# Side-chain substitutions in a minibinder against TrbM

The target is the bacterial conjugal transfer protein TrbM.

Target sequence: MKNTVITAVLLCAFAAGTAHAEEKADPNDPCVMVLCLAGKLDGSSPVECDPMYKSFMSIRKKNKHGFLPNHTADARKKKLNECPAADAGTVNKIISSFGRLKSF

Starting binder sequence: MSKEELSEIIKLILEAFDELKKSEGGYEEEYKKIKKKLEKKTKSKWAIKMFEKFFKFLIKKKKKKNN

Predicted starting complex, target first:
Amino acid sequence: MKNTVITAVLLCAFAAGTAHAEEKADPNDPCVMVLCLAGKLDGSSPVECDPMYKSFMSIRKKNKHGFLPNHTADARKKKLNECPAADAGTVNKIISSFGRLKSF
Amino acid sequence: MSKEELSEIIKLILEAFDELKKSEGGYEEEYKKIKKKLEKKTKSKWAIKMFEKFFKFLIKKKKKKNN
């Protein structure tokens, strides 16, 4: 609930502090994306990762004839490789399973 | 939190998952050890929450296979 975020800020500040923001991960951050997708490989899909799954799926390549699965996989792989924590094995597993999908 | 700090935290979490997958026991002690290490390295509540969710899922999965 939006009101819950306001209440949490008041508890932290005691007197109407300015820290209203709840920490949230950037759905476009490649490291957060790798973490969420690695968990999905293991069968865990927590709701907090839903924006990251959508962000990953929004990376698409197409031409006038339609969706390009192999180009899409390459673009998604390039995105994940921007994360220094992502080793090639983990990225390759993610792309092998999910890199060519239009949706989950 | 900087991009480099986030990258280090994610690396720790991924390494912890790899170790848990190999483990045959001591899951709760391993969980507590890694959680302490994360809390010393970051104040990111999101990162710690994600570690907890993924780790508890993996522990549950391993316990079901042992029953």

All structures and outcomes here come from computational prediction, and none is measured.

## The helix faces and the acidic residues opposite

Problem. Is the binder mutant Lys11Ile + Lys45Arg better than, worse than or tied with the starting design?

Solution. It is predicted to be worse. Binder residue 11, in helix 1, still lies against target Ala85, and residue 45, in helix 3, keeps its backbone hydrogen bond to target Glu23. These contacts do not explain the decline, and the start remains the working design.

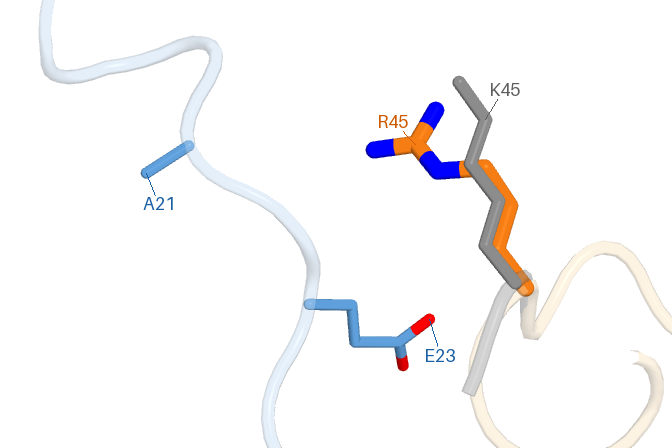
Lys45Arg near target Ala21 and Glu23, with the old side chain gray, the new one orange and target residues blue. Here and below, any dashes link polar atoms that lie close in one sampled model; the text goes by what most predictions agree on, which may be fewer bonds.

Problem. How does Phe17Met compare with the working design?

Solution. It probably outperforms it, and is carried forward. Binder Phe17, in helix 1, only grazes target Leu35, and methionine makes no lasting target contact. However, binder Ile10 now reaches target Val32, and binder Lys21 rests against target Asp42, its salt-bridge partner. The flexible side chain may help indirectly by letting the helix settle.

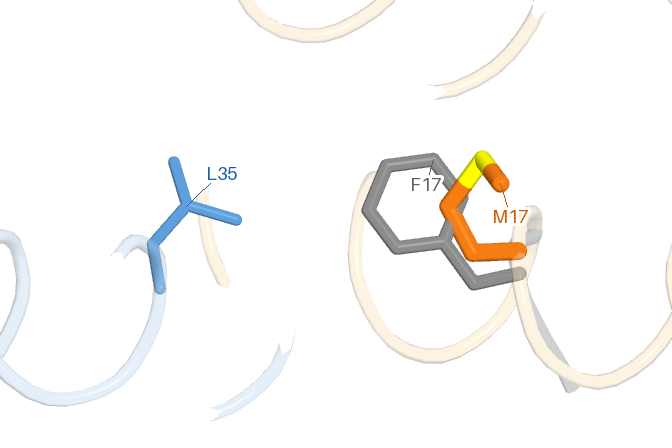
Phe17Met beside target Leu35.

Problem. Does Lys21Tyr + Ser44His + Met50Leu raise, lower or preserve binding?

Solution. It greatly lowers predicted binding. Binder residue 21 loses its salt bridge to target Asp42, and loop residue 44 trades its hydrogen bond to target Glu23 for simple contact. Binder Leu50, in helix 3, keeps target Pro46 and Glu48 and adds Cys49. The lost polar bonds are plausible causes, though no substitution is isolated.

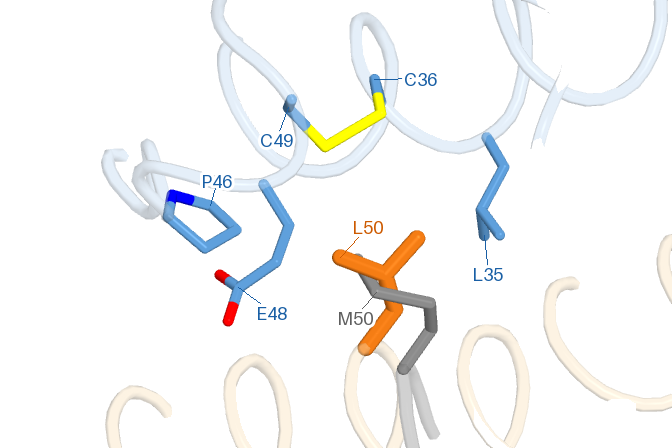
Met50Leu among target Leu35, Pro46, Glu48 and Cys49.

Problem. Imagine the working design with only Leu14Arg. How would its affinity compare?

Solution. Predicted affinity is much lower. Binder Leu14, in helix 1, covers target Leu35, whereas arginine forms a salt bridge with target Asp87 and a hydrogen bond with target Thr90. Binder Ile10, Lys11 and Lys21 also lose packing. The new polar bonds apparently cannot repay the loss of hydrophobic fit.

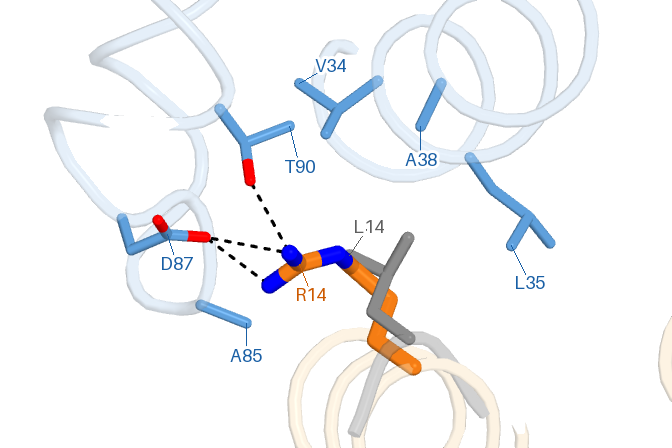
Leu14Arg with target Leu35, Asp87 and Thr90.

Problem. Does binding go up, go down or stay flat with Lys21Tyr + Phe54Met?

Solution. Predicted binding goes sharply down, and the binder cannot be placed reliably. In the working design, binder Lys21 pairs with target Asp42, while binder Phe54, in helix 3, fills a site lined by target Leu35, Gly39, Ser44 and Pro46. Losing the charge, the ring or both could be responsible.

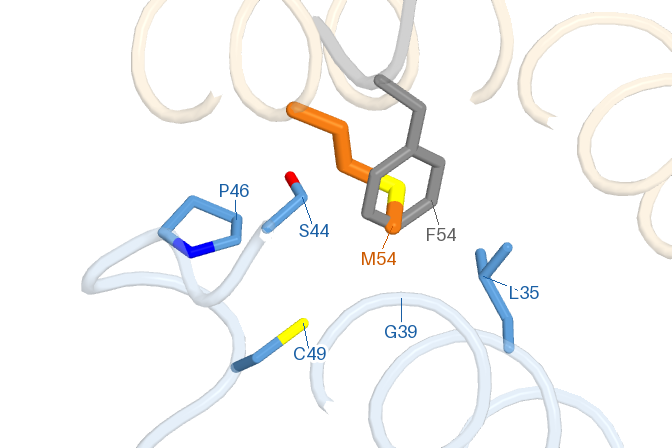
Phe54Met amid target Leu35, Gly39, Ser44 and Pro46.

## Helix 3, the target's 42–46 loop and nearby sites

Problem. Would you tag Phe51His + Phe57His as better, worse or a tie?

Solution. The prediction is better, and both substitutions join the working design. Neither residue at binder position 51 holds a target contact. Binder His57 stays against target Gly43 and Ser44 and adds a hydrogen bond to the backbone of target Asp42, which binder Leu58 now touches. A polar ring plausibly suits this exposed backbone, although His51 may also contribute.

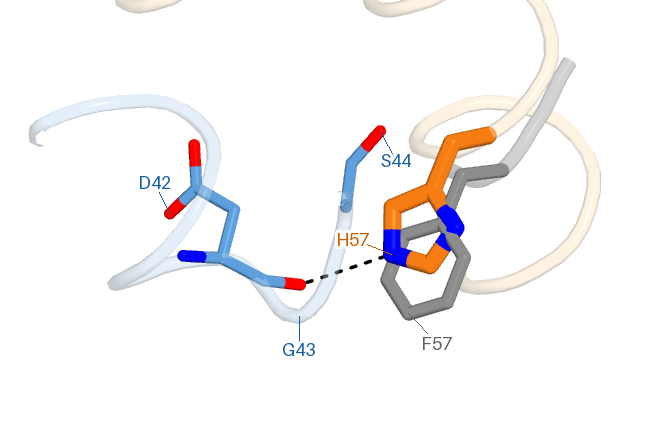
Phe57His beside target Asp42, Gly43 and Ser44.

Problem. How does Met50Ile measure up to the working design?

Solution. It probably matches it, and is not kept. Binder residue 50 retains target Pro46 and exchanges target Glu48 for Leu35. Binder Trp46 gains a hydrogen bond to the backbone of target Glu48, while binder Lys49 loses its salt bridge to that residue. Gains and losses seem to cancel.

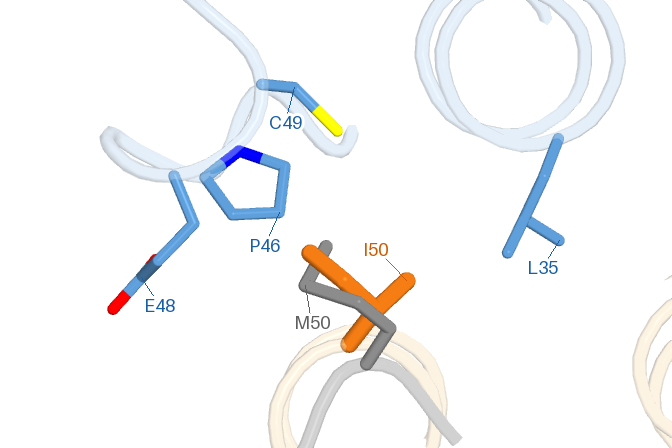
Met50Ile with target Leu35, Pro46 and Glu48.

Problem. Consider Ile10Trp + Phe54Asn. What happens to binding?

Solution. The mutant is predicted to lower it greatly, and no trustworthy binding arrangement emerges. Binder Ile10, in helix 1, normally nestles against target Cys31 and Leu35. Tryptophan may crowd that spot, and asparagine may underfill the site of binder Phe54, but their effects cannot be separated.

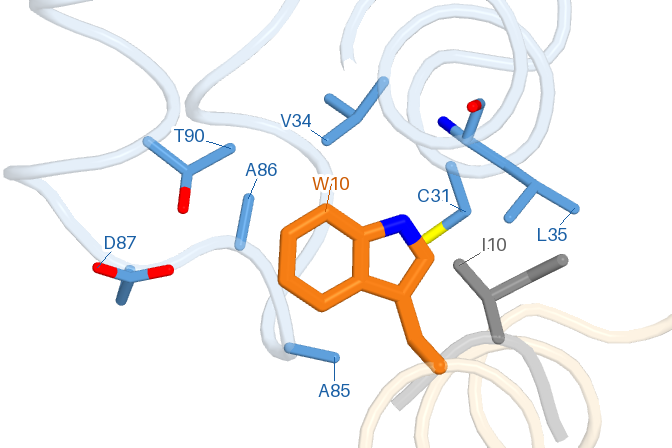
Ile10Trp near target Cys31, Val34, Leu35 and Ala85.

Problem. What affinity would you expect from Lys11Gly + Lys53Ala?

Solution. Computed affinity is far lower. Binder Gly11 scarcely reaches target Ala85, where lysine made firm contact. Binder Ala53, in helix 3, touches target Pro46 but gives up the salt bridge to target Glu48. That loss may matter, as may glycine's tendency to destabilize helices.

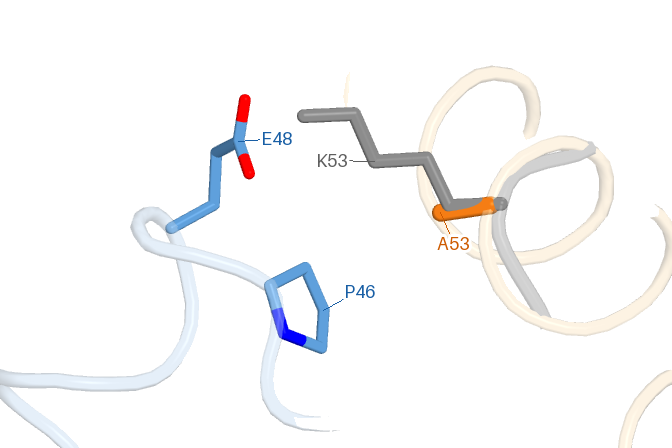
Lys53Ala near target Pro46 and Glu48.

Problem. Up, down or flat: what does Lys49Arg do to binding?

Solution. Predicted binding is flat, so the lysine stays. Both side chains at this helix 3 position lie along target Glu48 and form a salt bridge with it, suggesting that either positive group serves.

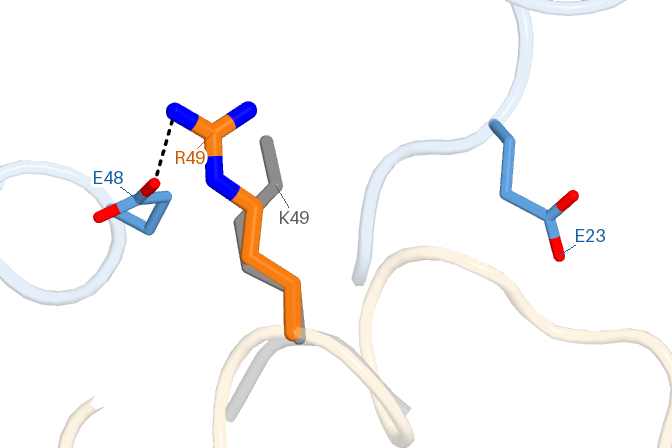
Lys49Arg with target Glu23 and Glu48.

## Around target Val32, Leu35 and Pro46

Problem. Is Leu6Phe better, worse or a tie?

Solution. It is a predicted tie, and is not adopted. Early in binder helix 1, leucine touches target Asp29 and Val32, while phenylalanine keeps only Val32. Binder Lys45 and Trp46 gain backbone hydrogen bonds to target Glu22, without evident net benefit.

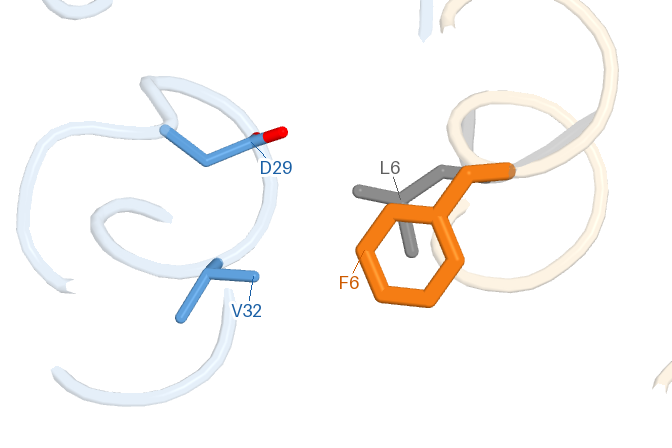
Leu6Phe beside target Asp29 and Val32.

Problem. How does Leu14Val + Phe54Leu + Leu58Ile fare against the working design?

Solution. It probably underperforms by a wide margin, with no dependable model of the complex. Binder residues 14 and 54 both normally contact target Leu35, and residue 58 meets target Asp42. All three remain hydrophobic, so reduced size or altered shape may be the trouble.

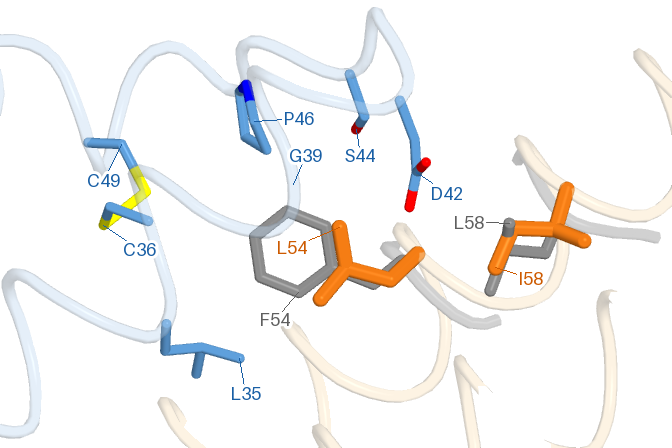
Phe54Leu + Leu58Ile near target Leu35, Gly39, Asp42, Ser44 and Pro46.

Problem. Does Ile10Met + Lys53Leu raise, lower or preserve binding?

Solution. It lowers modelled binding considerably. Binder Met10 keeps target Leu35 but shifts from target Cys31 to Ala85. Binder Leu53 merely brushes the target and cannot form a salt bridge with target Glu48. Both mutants lacking Lys53 fare badly, which suggests its charge matters, though each carries another substitution.

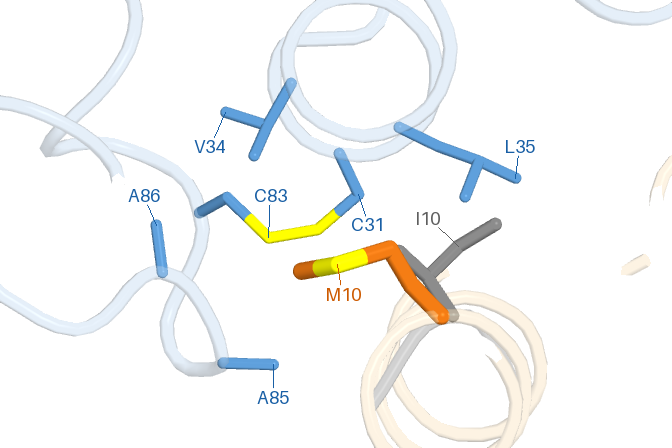
Ile10Met with target Cys31, Leu35 and Ala85.

Problem. Imagine adding Ser7Tyr + Ala47Met + Phe54His. How would affinity compare?

Solution. Predicted affinity is higher, and all three are carried forward. In binder helix 1, residue 7 trades a hydrogen bond to the backbone of target Ala85 for packing against target Cys31 and Pro84. Binder Met47 lightly touches target Val32 and Leu35, where alanine had no steady contact.

Binder His54 keeps the phenylalanine's contacts and adds hydrogen bonds to target Ser44 and the backbone of target Leu35. Unlike methionine, asparagine or leucine, it retains a flat aromatic ring, which may be what this site prefers. The credit cannot be divided among the three substitutions.

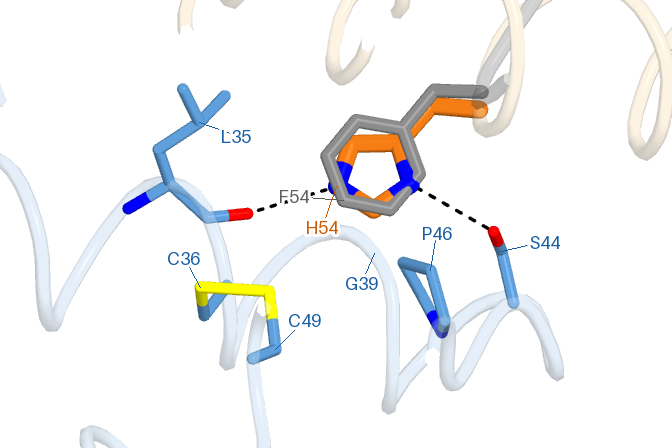
Phe54His amid target Leu35, Gly39, Ser44 and Pro46.

Problem. Does binding move up, move down or stay flat with Trp46Phe + Met50Ile?

Solution. It stays flat in the prediction, and neither is kept. In binder helix 3, the smaller ring at 46 loses target Leu35 and Cys36 but retains Ala25, Val32, Glu48 and Met52. Binder Ile50 exchanges target Glu48 for Cys49. The remaining hydrophobic coverage appears sufficient.

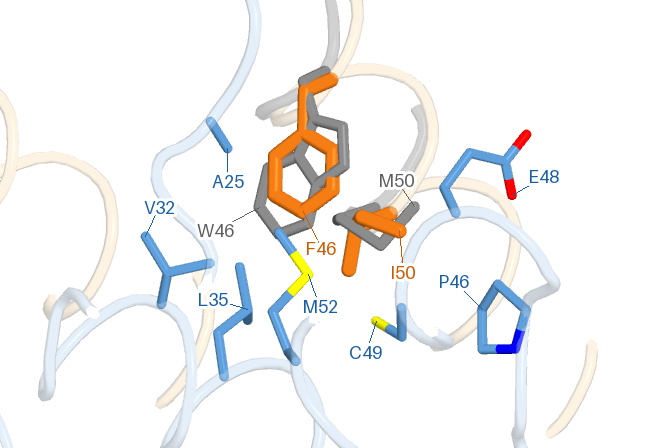
Trp46Phe + Met50Ile with target Ala25, Val32, Leu35, Pro46, Glu48, Cys49 and Met52.

Problem. Which tag fits Leu6Arg + Lys49Arg: better, worse or tie?

Solution. A tie is predicted, leaving the working design unchanged. Binder Leu6 now only skims the target. Arginine there forms a salt bridge with target Asp29, but binder Lys3 loses its own, so the partner is merely exchanged. Binder Arg49 pairs with target Glu22 as well as Glu48, with no apparent gain.

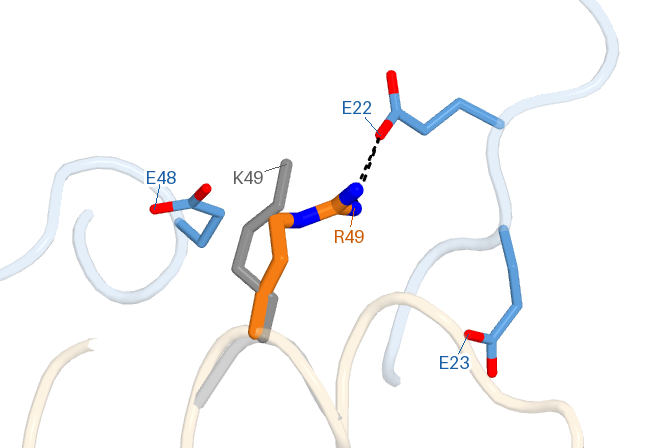
Lys49Arg near target Glu22, Glu23 and Glu48.

Problem. How does Ile13His compare with the working design?

Solution. It probably falls far short, and is discarded. Binder residue 13, in helix 1, still touches target Leu35, but neighbouring Leu14 loses target Val34 and Leu35, and binder Leu58 loses target Asp42. A polar ring likely disrupts this hydrophobic cluster.

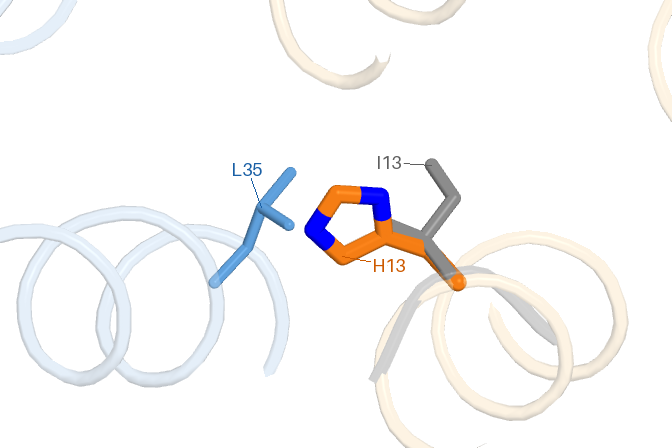
Ile13His beside target Leu35.

## The whole interface

The best design carries Ser7Tyr + Phe17Met + Ala47Met + Phe51His + Phe54His + Phe57His. It is predicted to bind far better than the start, with a confidently modelled interface.

Final sequence: MSKEELYEIIKLILEAMDELKKSEGGYEEEYKKIKKKLEKKTKSKWMIKMHEKHFKHLIKKKKKKNN

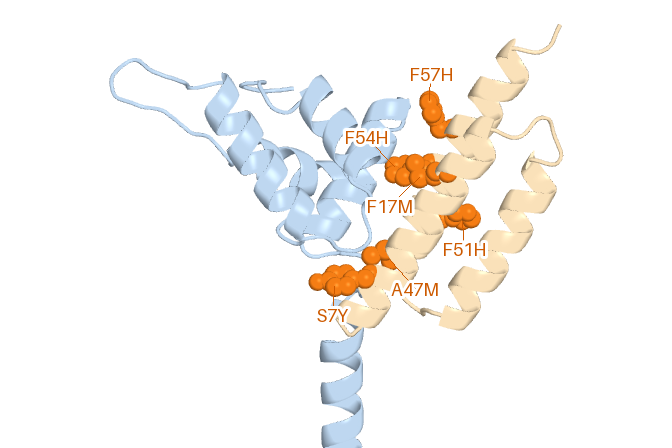
The final complex, with the target pale blue, the binder pale orange and side chains that differ from the start as orange spheres.

The predictions favor a hydrophobic cluster around target Leu35, built from binder Ile10, Ile13 and Leu14, with an aromatic residue at 46 and methionine or isoleucine at 50. Binder Tyr7 extends the packing to target Cys31 and Pro84, and methionine is preferred to phenylalanine at 17. Along the target's 42–46 loop, the favored design has histidines at binder positions 54 and 57, combining ring packing with hydrogen bonds.

Positive side chains appear to suit the acidic rim: binder Lys21 for target Asp42, and binder Lys53 plus lysine or arginine at 49 for target Glu48. Binder position 6 is tolerant.

The predictions argue against histidine at binder position 13 and arginine at 14, even though the latter creates a salt bridge. Less certainly, because those mutants combine substitutions, they also disfavor replacing Ile10 or Lys11, removing the charge at 21 or 53, and losing the aromatic ring at 54.